Biochemist: The target is an AlpA family phage regulatory protein from Burkholderiaceae, possibly just one domain of it.

Target sequence: MATKVAIAQPAGGASLPTPEALPADGFTRWSGLKAFVPFSRETLRKRELEGRFPRRVHLGSARCAAWPNREIHRWLSDPAGYRAPEAA

Starting antibody Fv: VH: EVQLVESGGGLVKPGGSLRLSCAASGYTFSSYAIHWVRQAPGKGLEWIGYIMVFADITHYNEKFKTRFTISVDKAKNSAYLQMNSLRAEDTAVYYCTRFNFSLIALDYWGQGTLVTVSS VL: DIQMTQSPSSLSASVGDRVTITCRASEDIDDRLAWYQQKPGKVPKLLIYDASSLQTGVPSRFSGTGSGTDYTLTISSLQPEDVATYFCQQLNAFSSTFGQGTKLEIK

Computed backbone of the complex, before any changes:
Amino acid sequence: MATKVAIAQPAGGASLPTPEALPADGFTRWSGLKAFVPFSRETLRKRELEGRFPRRVHLGSARCAAWPNREIHRWLSDPAGYRAPEAA
Amino acid sequence: EVQLVESGGGLVKPGGSLRLSCAASGYTFSSYAIHWVRQAPGKGLEWIGYIMVFADITHYNEKFKTRFTISVDKAKNSAYLQMNSLRAEDTAVYYCTRFNFSLIALDYWGQGTLVTVSS
Amino acid sequence: DIQMTQSPSSLSASVGDRVTITCRASEDIDDRLAWYQQKPGKVPKLLIYDASSLQTGVPSRFSGTGSGTDYTLTISSLQPEDVATYFCQQLNAFSSTFGQGTKLEIK
């Protein structure tokens, strides 16, 4: 059973316009991400490990994996050219 | 109430071009994708392609990608299918249909518009 | 490209029968599968999404099961108004494929 985790949006002085299917900020879990990617969950993990797809984060627990929306939008705009940011 | 209304079908000669329109109403256009699907008389459904409206990103069935182009005009809540180099086998009813990202399915269909390609 | 093989191509059954229609994908589609009903002279209508979820307004005699590459639409007790052609469809973010359809008739 998947656990929903509410993520507070960053506090800001101006609201950002959001795409109505995919918000500009925040995080999307697999159930929401599935509609935007052509991969099985297994293939997505392989591409993620290769740096060819946004890296997941864990929100409070290991079961609460999610992907940053800003990175999902970057990937959507250029799937073939996308490279995940280097870990600092 | 969600509505999708196709127009622009008709009789066209082989080698000709035709542009179909899909007028959407009753929902937030940018929250969904639009798919084009066709059905030849007495035959099954054939997927042509789609456009993610919010991102202006298209994908096509390989069979059509050199001759057909999908576009949107967000200000008019409309999607278009430009068809070039038409052949007799392109004779079909053409549907626009709404892709619901939450369902991963086509939840509303237009009435269809008939394209007949004949000498 | 993902191929969708739908079976049978046609069938004839009696009112009250349990009807099963199958759809097989050429690769794992991770439940990205929908079922549509097209009654004669009408446009297609969504029945099932996400392999097993029933669309609002669809009678509970319709159900979907399956996973991976093999999926099934079941009508638990066939009614006269269920005369239609049924299509499965795989949908991913880059492409989609319909099965060839199953024409269902009442004996």
């Amino acid at each position: 059973m998947a656990t929903k985790v509410a993520i507070a949006q960053p506090a800001g002085g101006a609201s950002l316009p959001t795409p109505e299917a995919l918000p500009a900020d925040g995080f999307t879990r697999w159930s929401g991400l599935k509609a935007f990617v052509p991969f099985s969950r297994e293939t997505l993990r392989k591409r993620e490990l290769e740096g060819r797809f946004p890296r997941r984060v864990h929100l409070g627990s290991a079961r609460c994996a999610a992907w940053p929306n800003r990175e999902i939008h970057r990937w959507l705009s250029d799937p073939a050219g996308y490279r995940a940011p280097e870990a600092a | 109430e969600v509505q999708l209304v196709e127009s622009g079908g008709g009789l066209v000669k082989p080698g000709g071009s035709l542009r179909l329109s899909c007028a959407a109403s009753g929902y937030t256009f940018s929250s969904y994708a639009i798919h084009w699907v066709r059905q030849a008389p007495g035959k099954g459904l054939e997927w042509i392609g789609y456009i993610m409206v919010f991102a202006d990103i298209t994908h096509y069935n390989e069979k059509f990608k050199t001759r057909f182009t999908i576009s949107v005009d967000k200000a008019k809540n409309s999607a278009y299918l430009q068809m070039n180099s038409l052949r007799a086998e392109d004779t079909a009813v053409y549907y626009c249909t709404r892709f619901n990202f939450s369902l991963i399915a086509l939840d509303y269909w237009g009435q269809g518009t008939l394209v007949t390609v004949s000498s | 490209d993902i191929q969708m093989t739908q079976s049978p191509s046609s069938l004839s059954a009696s009112v009250g029968d349990r009807v099963t229609i199958t759809c097989r994908a050429s690769e794992d589609i991770d439940d990205r599968l929908a079922w549509y009903q097209q009654k004669p002279g009408k446009v297609p209508k969504l029945l099932i999404y996400d392999a097993s979820s029933l669309q609002t307004g669809v009678p509970s005699r319709f159900s979907g099961t399956g996973s991976g590459t093999d999926y099934t639409l079941t009508i638990s007790s066939l009614q006269p108004e269920d005369v239609a052609t049924y299509f499965c469809q795989q949908l991913n973010a880059f492409s989609s494929t319909f099965g060839q359809g199953t024409k269902l008739e009442i004996k």

Where is the site?

Structural biologist: It spans the helical and loop residues from Trp30 to Arg41, the loop from Thr18 to Ala21, and helical His73, Trp75, Leu76 and Pro79. Every structure and binding outcome here is computed, not measured. Binder residues carry HC or LC, for heavy or light chain, and are numbered sequentially along each; unlabelled residues are the target's.

Biochemist: Does HC Ile104Asp make the association less stable?

Structural biologist: Yes, the predicted association is far less stable. This CDR-H3 isoleucine packs against Lys34 and Ala35, and the mutant has no reliable pose. Aspartate probably trades that nonpolar contact for a charge that is costly to bury, even near a lysine.

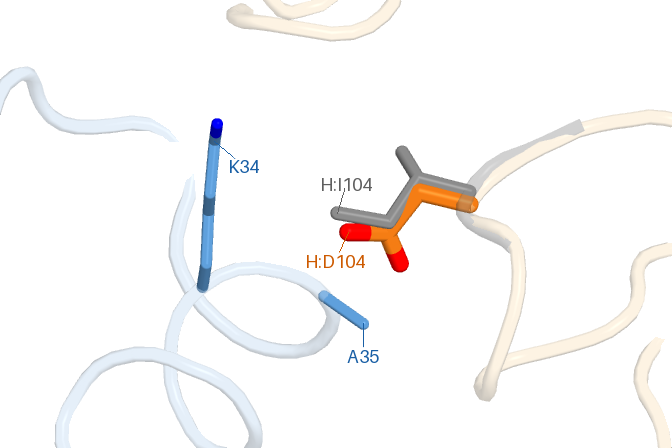
HC Ile104Asp overlaid on the earlier pose near Lys34 and Ala35, with the old side chain gray, the new one orange and target residues blue. Throughout, dashed lines are the polar contacts of just the one model drawn; the text goes by what most predictions agree on, which may be fewer bonds.

Biochemist: Does LC Asp31Glu bind more tightly than the incumbent, our best design so far?

Structural biologist: No, it is predicted to bind less tightly. The CDR-L1 aspartate only grazes Lys34, and the mutant cannot be placed with confidence. Glutamate keeps the charge, and so faint a contact doesn't explain the loss.

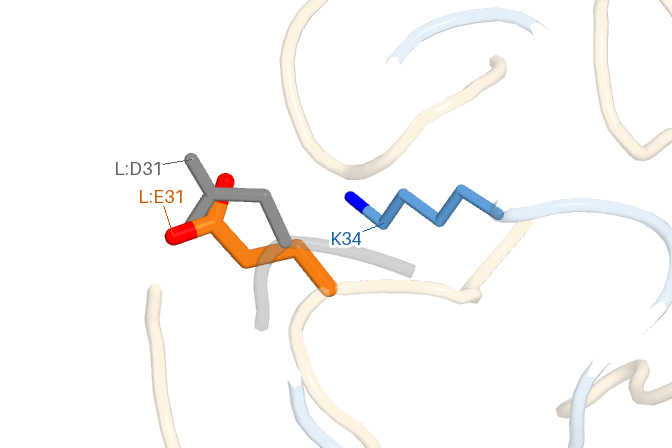
LC Asp31Glu beside Lys34.

Biochemist: Does LC Arg32Ile/Asn92Asp gain or lose affinity?

Structural biologist: It loses a great deal of predicted affinity, and its pose is uncertain. LC Arg32 packs against Lys34 and hydrogen-bonds to the backbone of Lys34, Val37 and Phe39, bonds that an isoleucine side chain cannot make. The other edit puts a charge where CDR-L3 meets Pro38. Either could be responsible.

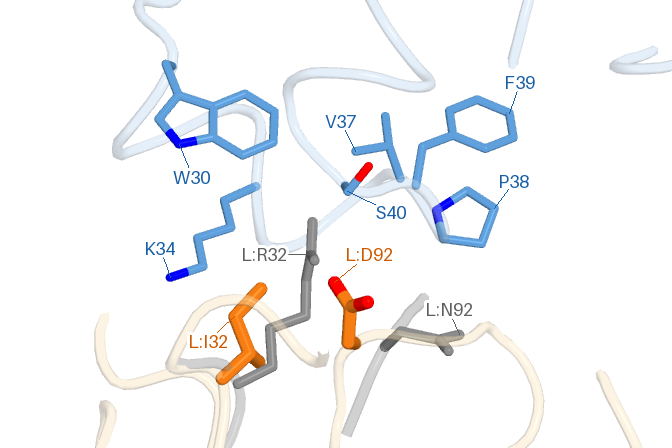
LC Arg32Ile/Asn92Asp overlaid on the earlier pose, with Lys34, Val37, Pro38 and Phe39.

Biochemist: Does LC Asp31Trp/Phe94Pro make the binder stick better?

Structural biologist: No, modelled binding is much worse, with no dependable pose. Tryptophan adds bulk beside Lys34, while proline removes the CDR-L3 ring lying against Pro38, Trp75 and Pro79 and constrains the backbone. I can't divide the blame between them.

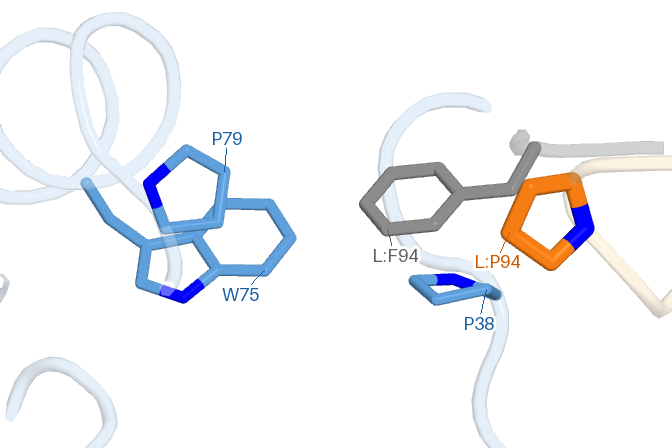
LC Phe94Pro overlaid on the earlier pose near Pro38, Trp75 and Pro79.

Biochemist: Could LC Phe94Leu give a tighter hold?

Structural biologist: No, the predicted hold is far looser, and no convincing pose emerges. Leucine is still hydrophobic, so that alone seems insufficient. Two prolines and a tryptophan probably pack better against a broad, flat ring.

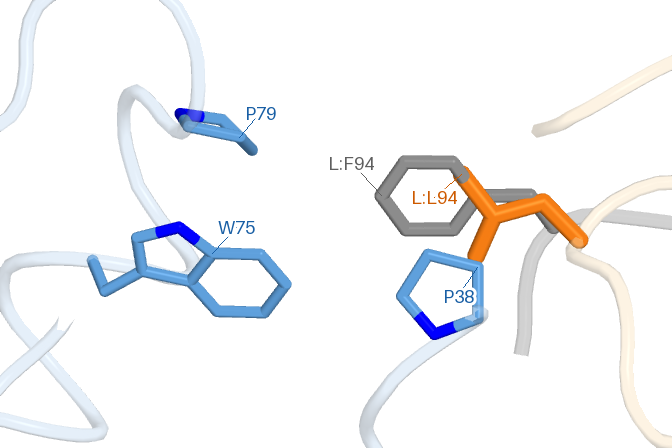
LC Phe94Leu overlaid on the earlier pose near Pro38, Trp75 and Pro79.

Biochemist: Is the complex less stable with HC Phe54Met?

Structural biologist: Yes, it is computed to be less stable. The CDR-H2 phenylalanine rests against Ala21, Leu22, Phe36 and His73. The mutant's placement is unresolved, but flexible methionine may fill that partly aromatic patch less well.

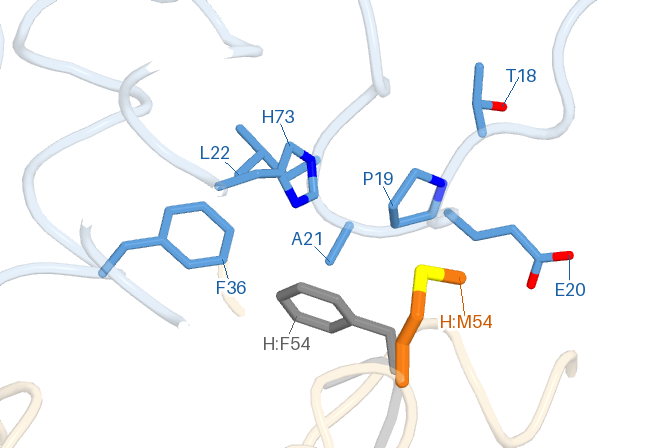
HC Phe54Met overlaid on the earlier pose, with Ala21, Leu22, Phe36 and His73.

Biochemist: Does the LC Asp30Leu mutant bind more tightly?

Structural biologist: No, far less tightly in the prediction, which finds no trustworthy pose. This CDR-L1 residue hydrogen-bonds to Lys34 through its own backbone, which leucine retains, so that contact alone is no explanation. Perhaps the aspartate shapes the loop or complements the nearby positive charges.

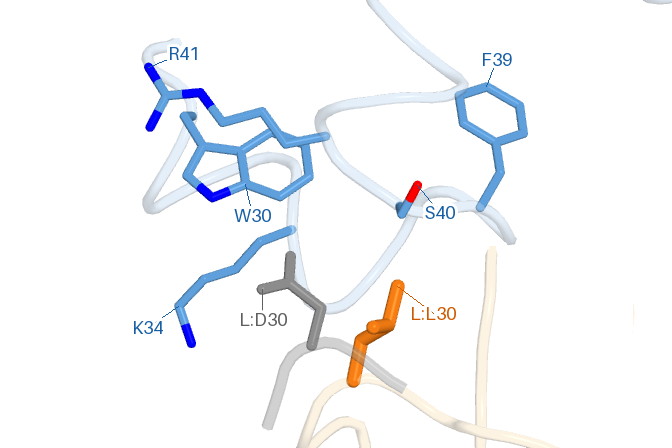
LC Asp30Leu with Trp30, Lys34 and Arg41.

Biochemist: What happens to affinity with HC Phe54Tyr/LC Asp30Leu?

Structural biologist: Predicted affinity falls steeply, and the pose is again uncertain. Tyrosine adds a hydroxyl to the ring beside Phe36 and His73. Since LC Asp30Leu causes a large loss by itself, we learn only that tyrosine doesn't rescue it.

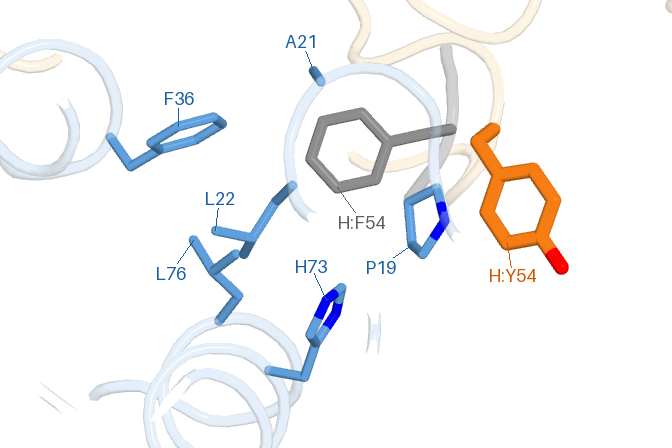
HC Phe54Tyr overlaid on the earlier pose, with Ala21, Leu22, Phe36 and His73.

Biochemist: Does HC Phe99Tyr improve binding?

Structural biologist: Yes, predicted binding improves, and this mutant becomes the incumbent. Both rings just brush Ala35 from CDR-H3, so the contacts don't account for the gain. The hydroxyl might help support the loop.

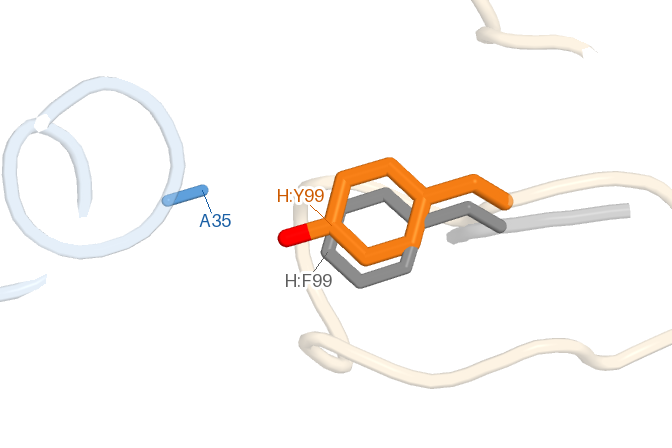
HC Phe99Tyr near Ala35.

Biochemist: Could HC Ile57Leu/LC Asn92Leu tighten the hold?

Structural biologist: Yes, the modelled hold is tighter, and both edits carry forward. HC Leu57 in CDR-H2 still packs against Leu76, and LC Leu92 against Pro38, whose nonpolar ring plausibly suits leucine better than asparagine. The pose shifts: LC Asp30 gains a hydrogen bond to Trp30, LC Ala93 forms a backbone-to-backbone bond with Val37, and LC Phe94 reaches Leu76. Neither edit can be credited separately.

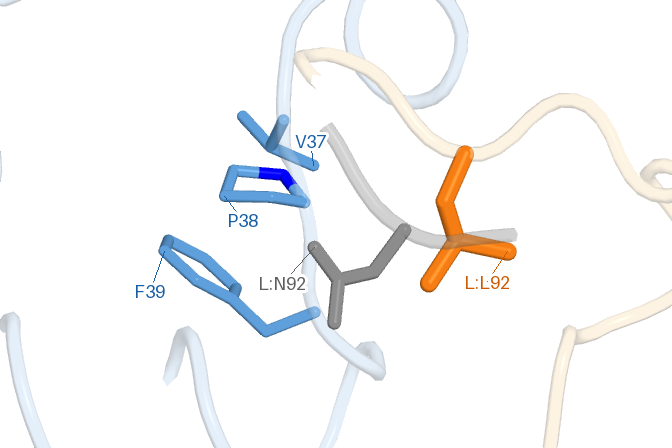
LC Asn92Leu with Val37, Pro38 and Phe39.

Biochemist: Does HC Thr58Ala destabilize the association?

Structural biologist: No, the predicted association becomes more stable, so the alanine stays. Neither side chain at this CDR-H2 position makes a consistent target contact. Elsewhere, HC Thr28 now packs against Thr18, while LC Asp30 loses its hydrogen bond to Trp30. The benefit is presumably indirect.

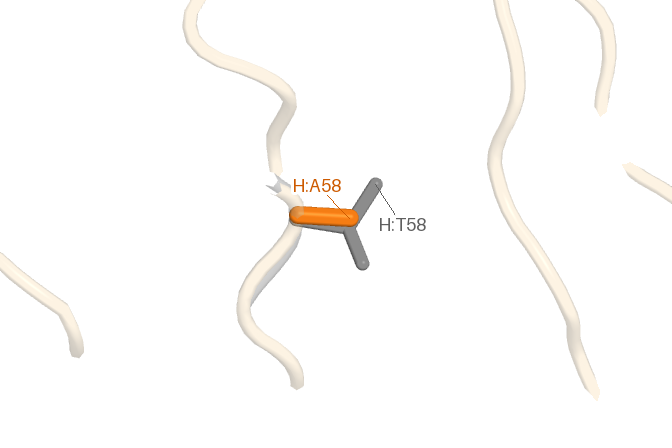
HC Thr58Ala, with no target residue close enough to draw.

Biochemist: Does HC Phe101Leu bind more tightly than the incumbent?

Structural biologist: No, it is expected to bind far less tightly. The CDR-H3 phenylalanine spans Ala21, Ala35 and Phe36; leucine keeps the last two but misses Ala21. As the pose shifts, HC Thr28 leaves Thr18, and HC Met52 leaves Phe36 and Leu76. New packing of LC Asp30 against Trp30 and LC Leu92 against Phe39 doesn't compensate. The larger ring seems to keep the heavy chain seated.

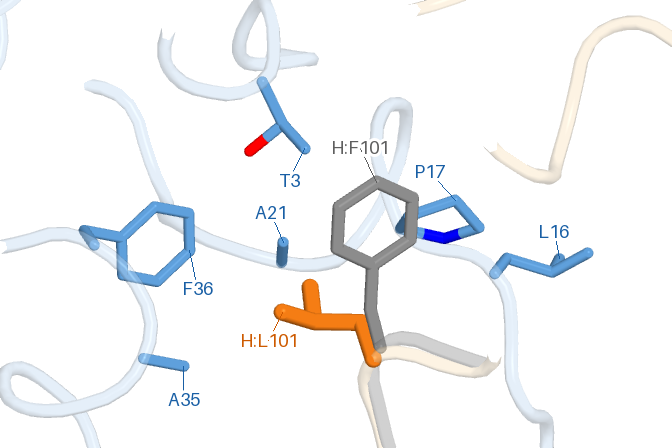
HC Phe101Leu near Ala21, Ala35 and Phe36, with the old binder overlaid on the new pose.

Biochemist: Is affinity gained or lost with LC Asp50Tyr?

Structural biologist: Predicted affinity is lost. The CDR-L2 aspartate forms a salt bridge with Lys34, whereas tyrosine only packs against it. Lys34 also loses its hydrogen bond with the LC Asp30 backbone and its packing with LC Arg32. The negative charge probably positions the lysine for those other partners.

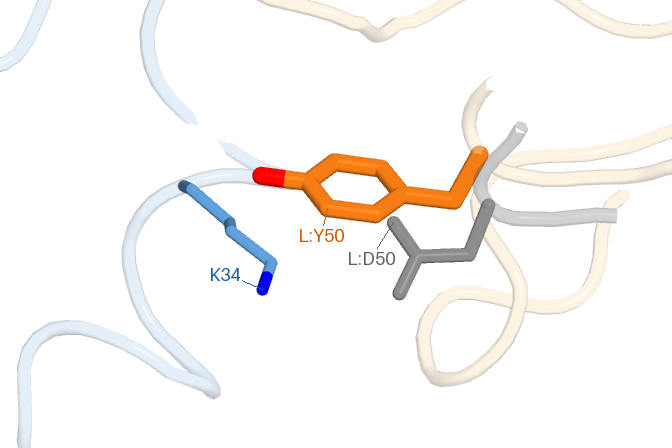
LC Asp50Tyr beside Lys34.

Biochemist: Does the binder stick better with HC Tyr99Gly/LC Arg32Trp?

Structural biologist: No, computed binding is much worse, and the mutant has no credible placement. Glycine removes the ring near Ala35 and may loosen CDR-H3. Tryptophan cannot reproduce arginine's hydrogen bonds to the backbone of Lys34, Val37 and Phe39. Both mutants lacking that arginine fare badly, though each carries a second edit.

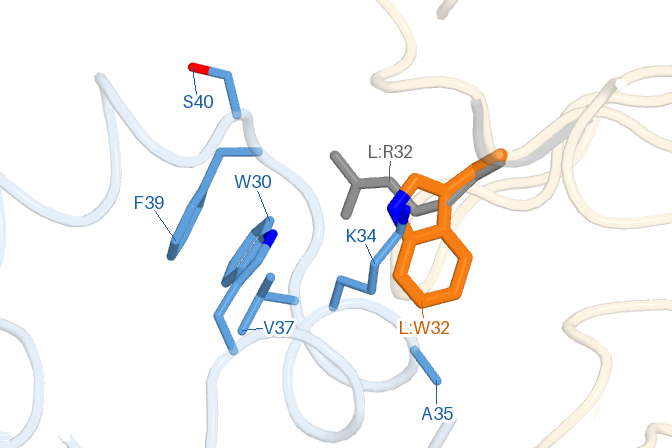
LC Arg32Trp overlaid on the earlier pose, with Lys34, Val37 and Phe39.

Biochemist: Could HC Ser31Asn/LC Asp28Asn give a tighter hold?

Structural biologist: Yes, a tighter hold is predicted, and both edits are kept. In CDR-H1, the serine grazes Thr18, Pro19, Glu20 and Ala21; asparagine grazes only the first three. In CDR-L1, the aspartate has no lasting contact, while asparagine lightly touches Ser40. HC Thr28 leaves Thr18, but LC Asp30 now packs against Trp30 and hydrogen-bonds to the Arg41 backbone. That may underlie the gain, though I can't assign it to either edit.

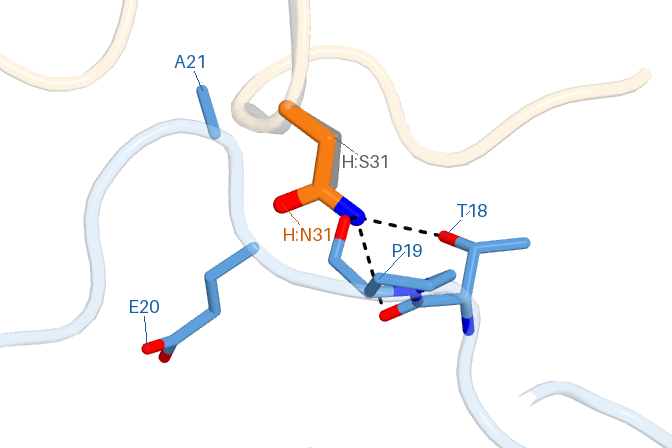
HC Ser31Asn beside Thr18, Pro19, Glu20 and Ala21.

Biochemist: Which design is best overall?

Structural biologist: That last mutant, carrying HC Ser31Asn/Ile57Leu/Thr58Ala/Phe99Tyr and LC Asp28Asn/Asn92Leu. It is predicted to bind far better than the start, with a confidently modelled interface.

Final sequence: VH: EVQLVESGGGLVKPGGSLRLSCAASGYTFSNYAIHWVRQAPGKGLEWIGYIMVFADLAHYNEKFKTRFTISVDKAKNSAYLQMNSLRAEDTAVYYCTRYNFSLIALDYWGQGTLVTVSS VL: DIQMTQSPSSLSASVGDRVTITCRASENIDDRLAWYQQKPGKVPKLLIYDASSLQTGVPSRFSGTGSGTDYTLTISSLQPEDVATYFCQQLLAFSSTFGQGTKLEIK

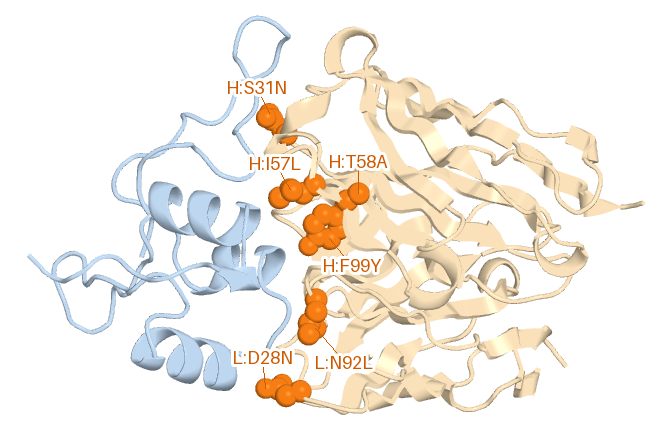
The final complex, with the target pale blue, the binder pale orange and side chains that differ from the start as orange spheres.

Biochemist: So what does this target want from a binder?

Structural biologist: The predictions favor aromatic rings at three places: HC Phe54 against Phe36 and His73, HC Phe101 across Ala21, Ala35 and Phe36, and LC Phe94 against Pro38, Trp75, Leu76 and Pro79. Around Lys34 they favor nonpolar packing from HC Ile104, a salt bridge from LC Asp50, and aspartate at LC position 30. LC Arg32 appears to anchor the neighboring target backbone, while nonpolar LC Leu92 and LC Ala93 cover Phe36 to Pro38, though those three are never tested alone.

The predicted gains come from modest edits around this core, including tyrosine at HC position 99 and alanine at HC position 58. Even there, a conservative edit such as LC Asp31Glu can cost modelled binding. The predictions argue against replacing the three rings with nonaromatic side chains, putting aspartate at HC position 104, or trading the aspartates at LC positions 30 and 50 for bulky, uncharged residues.